Side-chain choices in a minibinder for a DUF3291 domain

A protein surface that mixes oily side chains with exposed polar groups sets a binder two chemical tasks. It must shield the hydrocarbon from water, and it must replace the hydrogen bonds that polar groups lose when they are covered. The target here, a DUF3291 domain-containing protein from Actinomycetes, presents such a surface to a helical minibinder of 75 residues. Every structure is a model, and every verdict on binding is a prediction from the modelled interface, not a measurement.

Target sequence: MPADRSPAYEVHYTWTPIQLLSGAVARRLVAFRVDHQGVTLGGAPAKYARQTAFVPWRDIEAVVLWQQKTAALSPMNYVGLRRRPGAPQLPGANSALSREQTGRLAPHIDHDVFLASRHINLWKLDRGRLAEALETFAPGVAVEEVSNT

Starting binder: ESRIQGKVKFLGERVKPLRFRAELKNGGKPTEDFEKVFQEFKKLYKELRRKGDNVSEKEFKRLDELSAKLDKMND

Computed backbone of the complex, before any changes:
Amino acid sequence: MPADRSPAYEVHYTWTPIQLLSGAVARRLVAFRVDHQGVTLGGAPAKYARQTAFVPWRDIEAVVLWQQKTAALSPMNYVGLRRRPGAPQLPGANSALSREQTGRLAPHIDHDVFLASRHINLWKLDRGRLAEALETFAPGVAVEEVSNT
Amino acid sequence: ESRIQGKVKFLGERVKPLRFRAELKNGGKPTEDFEKVFQEFKKLYKELRRKGDNVSEKEFKRLDELSAKLDKMND
Repeated sequence: MPADRSPAYEVHYTWTPIQLLSGAVARRLVAFRVDHQGVTLGGAPAKYARQTAFVPWRDIEAVVLWQQKTAALSPMNYVGLRRRPGAPQLPGANSALSREQTGRLAPHIDHDVFLASRHINLWKLDRGRLAEALETFAPGVAVEEVSNT
Repeated sequence: ESRIQGKVKFLGERVKPLRFRAELKNGGKPTEDFEKVFQEFKKLYKELRRKGDNVSEKEFKRLDELSAKLDKMND
């Protein structure tokens, strides 16, 4: 009986688009989830079903928190996964980008980690709850942090 | 913060990843067409952020339209 299984760490997009009240269906979309099966990386709200990825724990070596500076705007924060060699390609907004394309603008992040990443945008990542969920569901998986130097 | 400023800020956060994605797809720079719309968005965004509660519905709707156009251009 799994009744004592710890609850998932699950985060929804904060603005289940209040701005869409004027013309769109409001719904609660999972931006990021950590549970007993693995990690869910939410797709962009407009293309959610096609871009949402699930990664089972057997494919995950680390959770990577990283930052990207842009020339025109404040830095962007990302959560991503370093996965085992041979893990299957994930759906996502950037899944078709080449190593040359990602390396040009984000050389501080491995290409495969970039493709397994999501911008922390319109939701907030609770580092404490993430750490607790990893301790519970995947205690061998570390959180790695990479700043944009 | 005021409700209207929360909405304006939301549109800024929506657009931020769109610019980066355009750079990634287009050899390090957005297309000329994307850049023109982005600069219009940025100019209006900065003005509306400065106006506090004095943002009209028409102004907000224009900002929202620009953000949606940028999103569509990245498809």

The binder initially makes most of its contacts through its first helix. Each mutant is compared with the parent sequence, meaning the best design up to that point, and every swap is in the binder.

As a variant of the parent sequence, the Arg14 to Glu mutant is predicted to be a stronger binder. Arginine at this first-helix position has no stable partner, and glutamate only grazes target Pro17 and Asn121. Nearby, target His119 trades contact with binder Pro17 for contact with binder Lys16. The charge reversal may help, but these contacts do not explain the gain. Glu14 is carried forward.

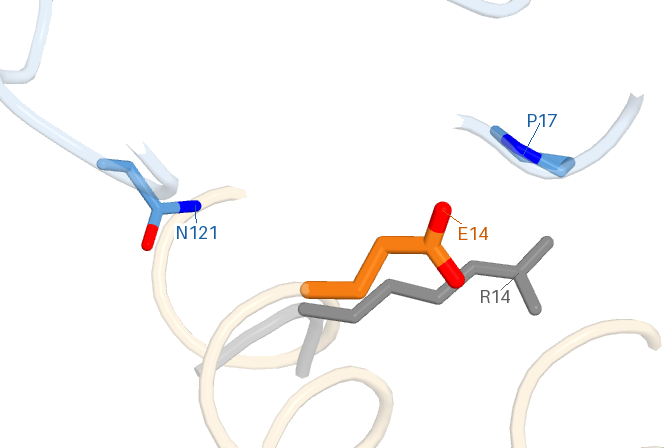
Arg14 to Glu is shown with target Pro17 and Asn121, the old side chain in gray, the new one in orange and the target residues in blue. Dashes in these pictures mark polar contacts in a single prediction; the text counts only contacts that most of the models share.

Engagement of the target by the Asp64 to His mutant is predicted to intensify. From the third helix, aspartate merely brushes target Leu21, whereas histidine rests against it, and binder Phe60 now meets target Leu20. A ring probably makes a better neighbour for leucine than a carboxylate, which is costly to strip of water. His64 is kept.

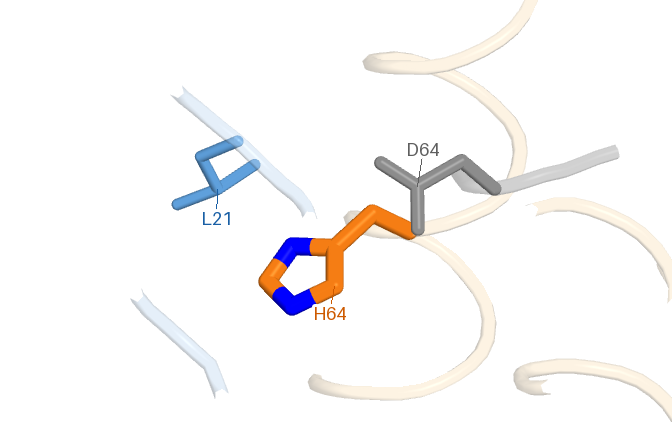
Asp64 to His is shown with target Leu21.

With Arg21 to His and Glu23 to Phe, the modelled association deteriorates sharply. In the parent sequence, Arg21 hydrogen-bonds to target Asn94 and the backbone of target Ala93, while Glu23 skims target Thr70, Ala72 and Leu105. The mutant cannot be placed reliably on the target. Histidine may be unable to reach the same partners, but either swap could be responsible, and both are dropped.

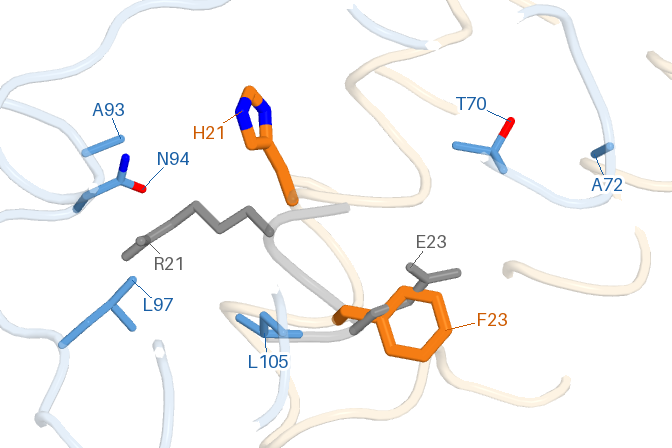
Arg21 to His and Glu23 to Phe are shown with target Thr70, Ala72, Ala93, Asn94, Leu97 and Leu105.

It seems that Pro17 to Ser and Leu24 to Phe, placed together in the parent sequence, are unfavorable to predicted binding. Serine gains a hydrogen bond to target His119. Phenylalanine keeps leucine's contacts with target Leu97, Leu105 and Phe114 and adds target Thr102 and Ala106. One helical turn away, however, binder Phe20 loses its hold on target Leu105 and Phe114. The new ring may crowd its neighbour out of a shared patch, though the serine's effect cannot be separated. Neither swap is kept.

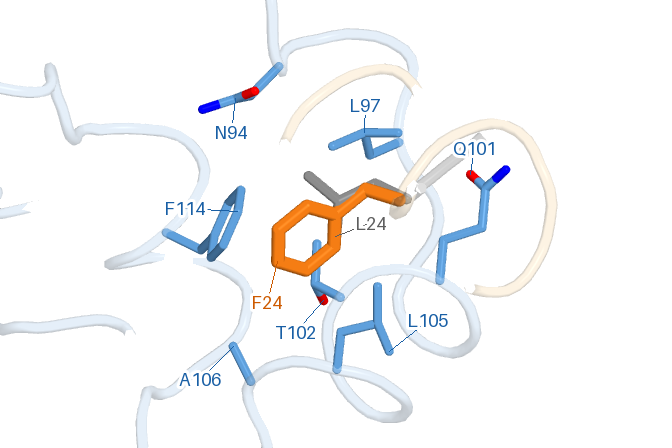
Leu24 to Phe is shown with target Asn94, Leu97, Gln101, Thr102, Leu105, Ala106 and Phe114.

The Leu24 to Tyr mutant is predicted to be a far weaker binder than the parent sequence. Leucine nestles among target Leu97, Leu105 and Phe114, but with tyrosine no dependable complex emerges. This single swap suggests that the patch accommodates a large ring with a polar tip poorly. Leu24 stays.

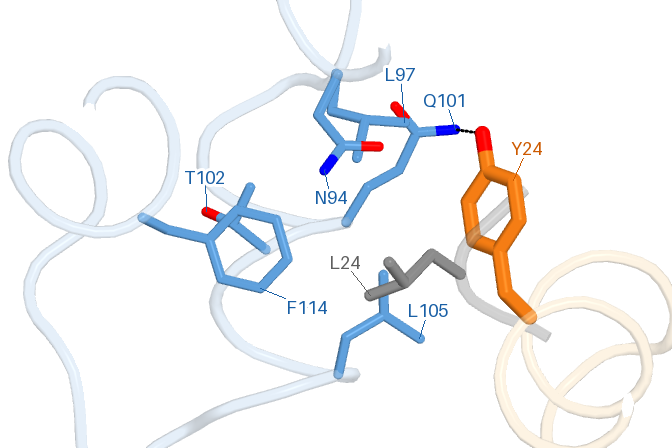
Leu24 to Tyr is shown with target Asn94, Leu97, Gln101, Thr102, Leu105 and Phe114.

Engagement by the mutant carrying Arg3 to Met and His64 to Val is predicted to wane greatly. Binder Arg3 lies against target Trp15, and binder His64 against target Leu21. The mutant's position is too uncertain to assign new contacts. Methionine lacks the positive charge that can attract an aromatic face, and valine has less reach than histidine, so either could contribute. Both are discarded.

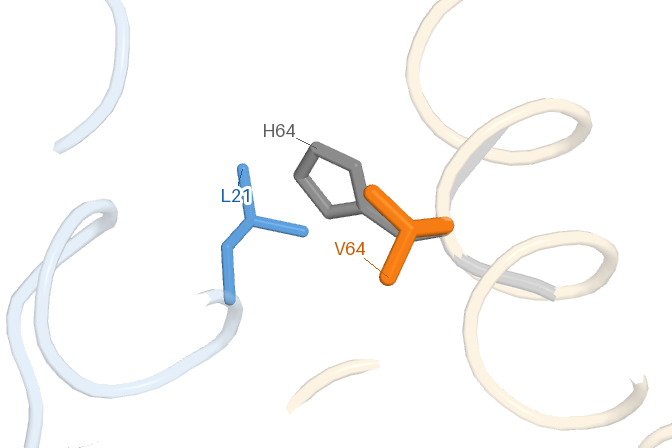
His64 to Val is laid onto the parent sequence's pose, with target Leu21 drawn.

With Arg21 to Gln and Phe38 to Tyr, the modelled association seems to improve. Glutamine's neutral amide preserves the hydrogen bonds to target Asn94 and the Ala93 backbone, so these do not require a positive charge. On the second helix, Phe38 only grazes target Leu73, and tyrosine finds no lasting partner. The contacts do not reveal which swap helps, and both enter the parent sequence.

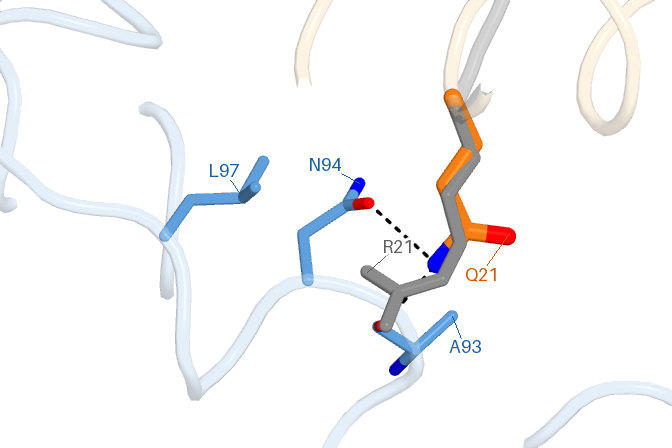
Arg21 to Gln is shown with target Ala93, Asn94 and Leu97.

It seems that His64 to Glu, placed in this parent sequence, is unfavorable to predicted binding. Contact with target Leu21 disappears. Binder Lys7 also lets go of target Trp15 and the Gln19 backbone, and binder Pro17 leaves target Met76. Both acidic residues have now fared worse than histidine, which suggests that a carboxylate is ill suited beside this leucine. His64 remains.

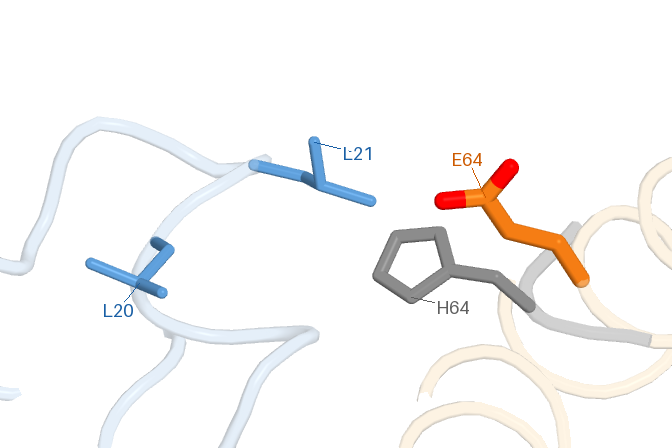
His64 to Glu is shown with target Leu20 and Leu21.

As a variant of the parent sequence, the mutant with Arg3 to Met and Lys7 to Trp is expected to be a much weaker binder. Binder Lys7 does two jobs, lying against target Trp15 and Leu20 while hydrogen-bonding to the backbone of target Gln19 and Leu20. Tryptophan does neither and leans on target Pro17, while methionine gives up arginine's contact with target Trp15. The lost hydrogen bonds are a plausible cause, but Arg3 to Met now appears in two poorly ranked mutants and may share the blame. Neither swap is retained.

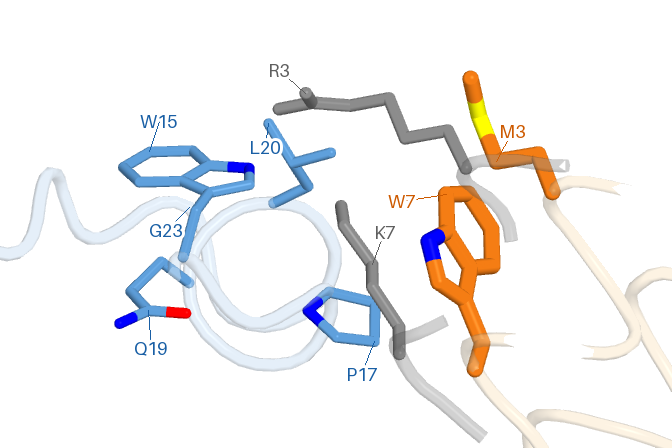
Lys7 to Trp and Arg3 to Met are shown with target Trp15, Pro17, Gln19, Leu20 and Gly23.

Engagement by the mutant with Phe10 to Lys and Leu11 to Glu is computed to fall steeply. Binder Phe10 sits among target Trp15, Leu20 and Leu122, and binder Leu11 lightly touches the same Leu20. The mutant yields no trustworthy bound arrangement. Pressing charged groups against this oily surface is probably costly, although the two swaps are not tested apart. The parent sequence stands.

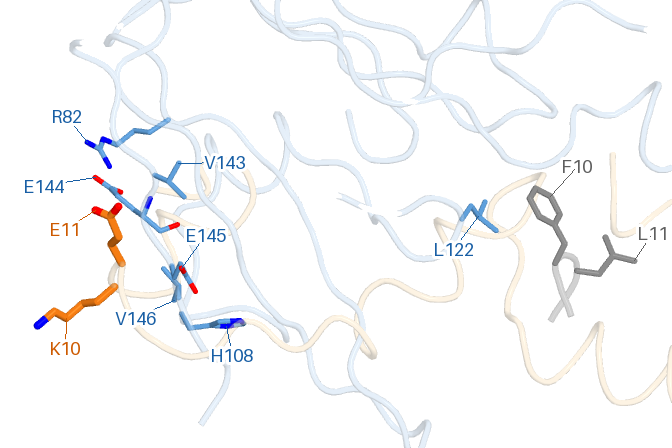
Phe10 to Lys and Leu11 to Glu are laid onto the parent sequence's pose, with target Arg82, His108, Leu122, Val143, Glu144, Glu145 and Val146 drawn.

With Lys16 to Leu, the modelled association seems to deteriorate severely. Lysine donates a hydrogen bond to Ser74 in a target loop, which a leucine side chain cannot do. The mutant's placement is unresolved, so the missing bond is only a likely explanation. Lys16 is retained.

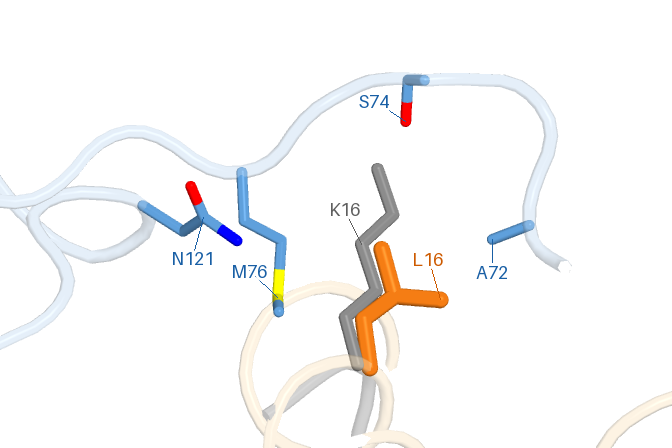
Lys16 to Leu is laid onto the parent sequence's pose, with target Ala72, Ser74, Met76 and Asn121 drawn.

Placed in the parent sequence, Leu11 to Ile and Arg19 to Tyr appear favorable to predicted binding. Isoleucine settles against target Leu20, which leucine only brushed. Tyrosine covers target Ala72 and Leu73, whereas arginine had no consistent contact, and binder Phe10 additionally reaches target Thr14. Both swaps plausibly bury more nonpolar surface, so neither takes sole credit. Both are carried forward.

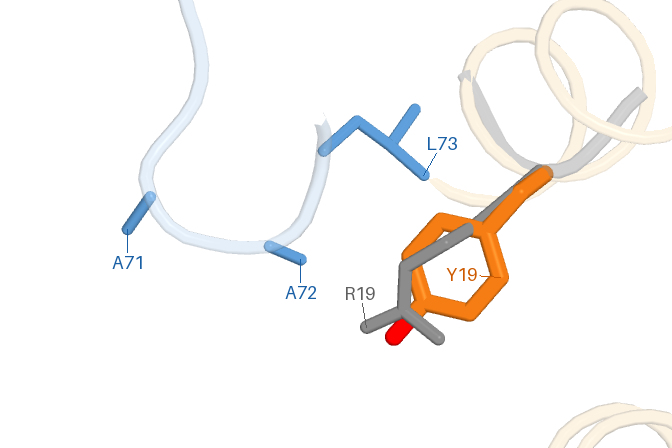
Arg19 to Tyr is shown with target Ala71, Ala72 and Leu73.

The mutant with Glu14 to Ser and Phe60 to His is predicted to be a far weaker binder. In the current parent sequence, Glu14 rests on target Leu122 and Phe60 on target Leu20. Serine scarcely reaches target Asn121 and Leu122, and histidine holds no stable contact. Binder Lys7 also loses target Trp15 and its hydrogen bonds to the target backbone. The smaller side chains may leave this region poorly supported, and both are rejected.

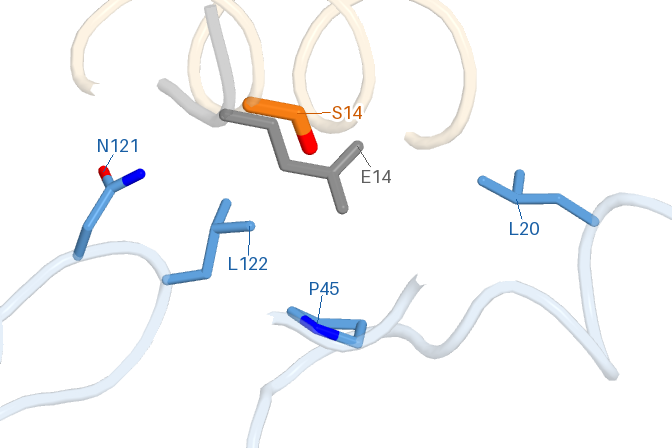
Glu14 to Ser is shown with target Leu20, Pro45, Asn121 and Leu122.

Engagement by the mutant with Glu14 to Arg and Phe60 to Tyr is predicted to wane sharply. Arginine loses target Leu122, and tyrosine leaves target Leu20 for a glancing touch on target Ile18. The binder shifts, and its Lys7 again forfeits the bonds to the target backbone. Arginine has already ranked below glutamate here, but the added hydroxyl at position 60 may also matter. Neither swap is kept.

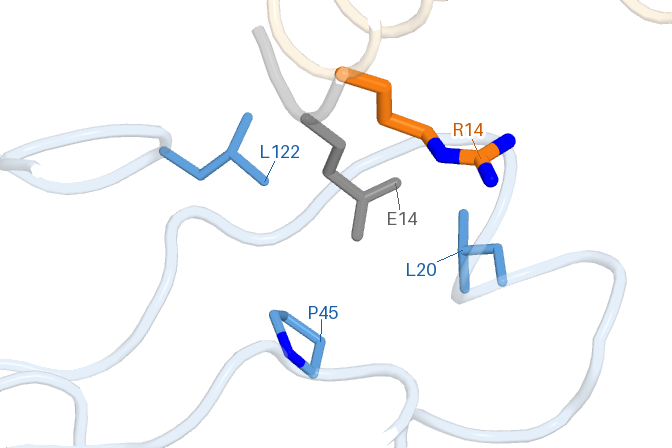
Glu14 to Arg is shown with target Leu20, Pro45 and Leu122.

With Phe10 to Val, the computed association worsens greatly. Valine still meets target Trp15, Leu20 and Leu122, but not Thr14. Binder Lys7 loses target Trp15 and the Gln19 backbone, and binder Ile11 parts from target Leu20. Being hydrophobic is apparently not enough at this position, where the ring's size and shape may also keep its neighbours seated. Phe10 stays.

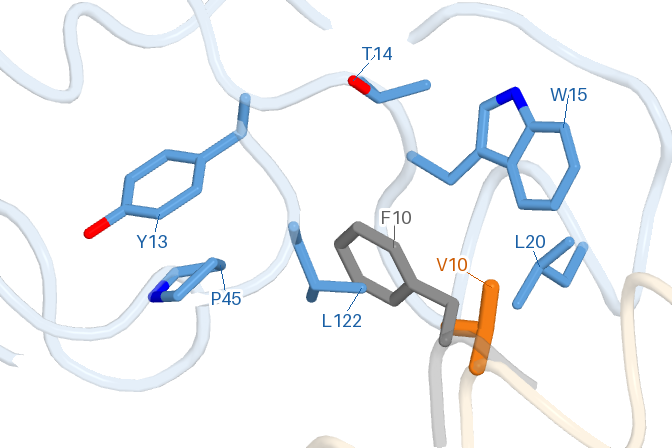
Phe10 to Val is shown with target Tyr13, Thr14, Trp15, Leu20, Pro45 and Leu122.

It seems that His64 to Phe, placed in the parent sequence, is inconsequential for predicted binding. Phenylalanine keeps target Leu21 and adds target Leu20, but binder Ile11 loses its own contact with that Leu20. The gain and loss may cancel, and His64 is left in place.

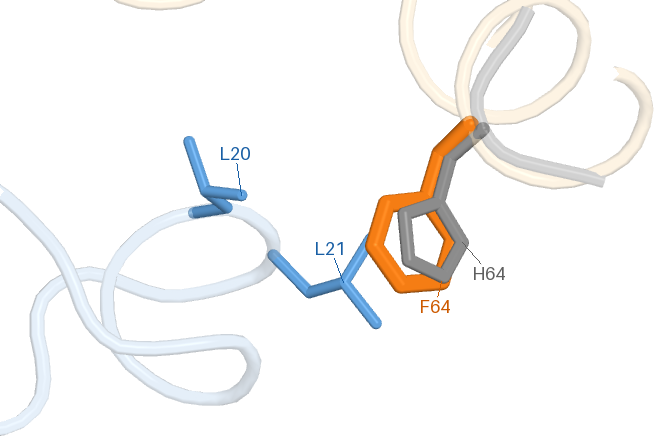
His64 to Phe is shown with target Leu20 and Leu21.

The best design of the series carries Leu11 to Ile, Arg14 to Glu, Arg19 to Tyr, Arg21 to Gln, Phe38 to Tyr and Asp64 to His. Its interface is modelled with confidence, and it is predicted to bind far better than the starting binder.

Final binder: ESRIQGKVKFIGEEVKPLYFQAELKNGGKPTEDFEKVYQEFKKLYKELRRKGDNVSEKEFKRLHELSAKLDKMND

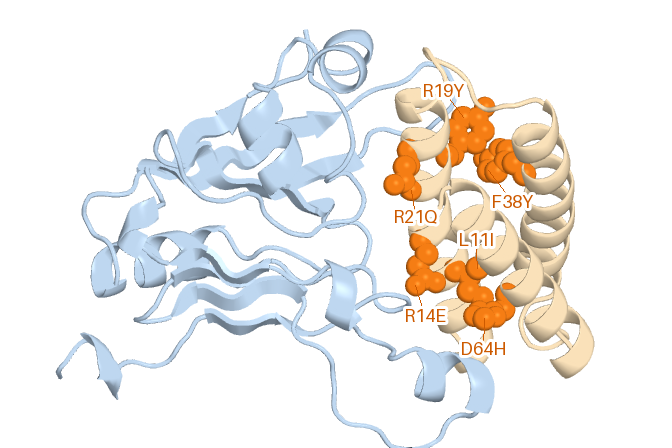
The whole final complex shows the target in pale blue and the binder in pale orange, with side chains that differ from the start as orange spheres.

For this target, the predictions favor a first helix that spans two hydrophobic patches. Around target Trp15, Leu20 and Leu122, they favor an aromatic ring at binder position 10, supported by Ile11, Glu14 and, from the third helix, Phe60. Around target Leu97, Leu105 and Phe114, they favor binder Phe20 beside an aliphatic Leu24. Binder Tyr19 covers a neighbouring target loop, and either histidine or phenylalanine at position 64 suits target Leu21.

The favored polar groups have definite partners: binder Lys7 with the backbone of target Gln19 and Leu20, binder Lys16 with target Ser74, and binder Gln21 with target Ala93 and Asn94. Binder Asp71 and Asp75 form salt bridges with target Lys47, though no mutant tests them. The predictions disfavor an acid at binder position 64, arginine at 14, a large ring at 24, valine at 10 and leucine at 16. On the less certain evidence of paired swaps, they also argue against charges at 10 and 11 and against replacing binder Arg3, Lys7 or Phe60.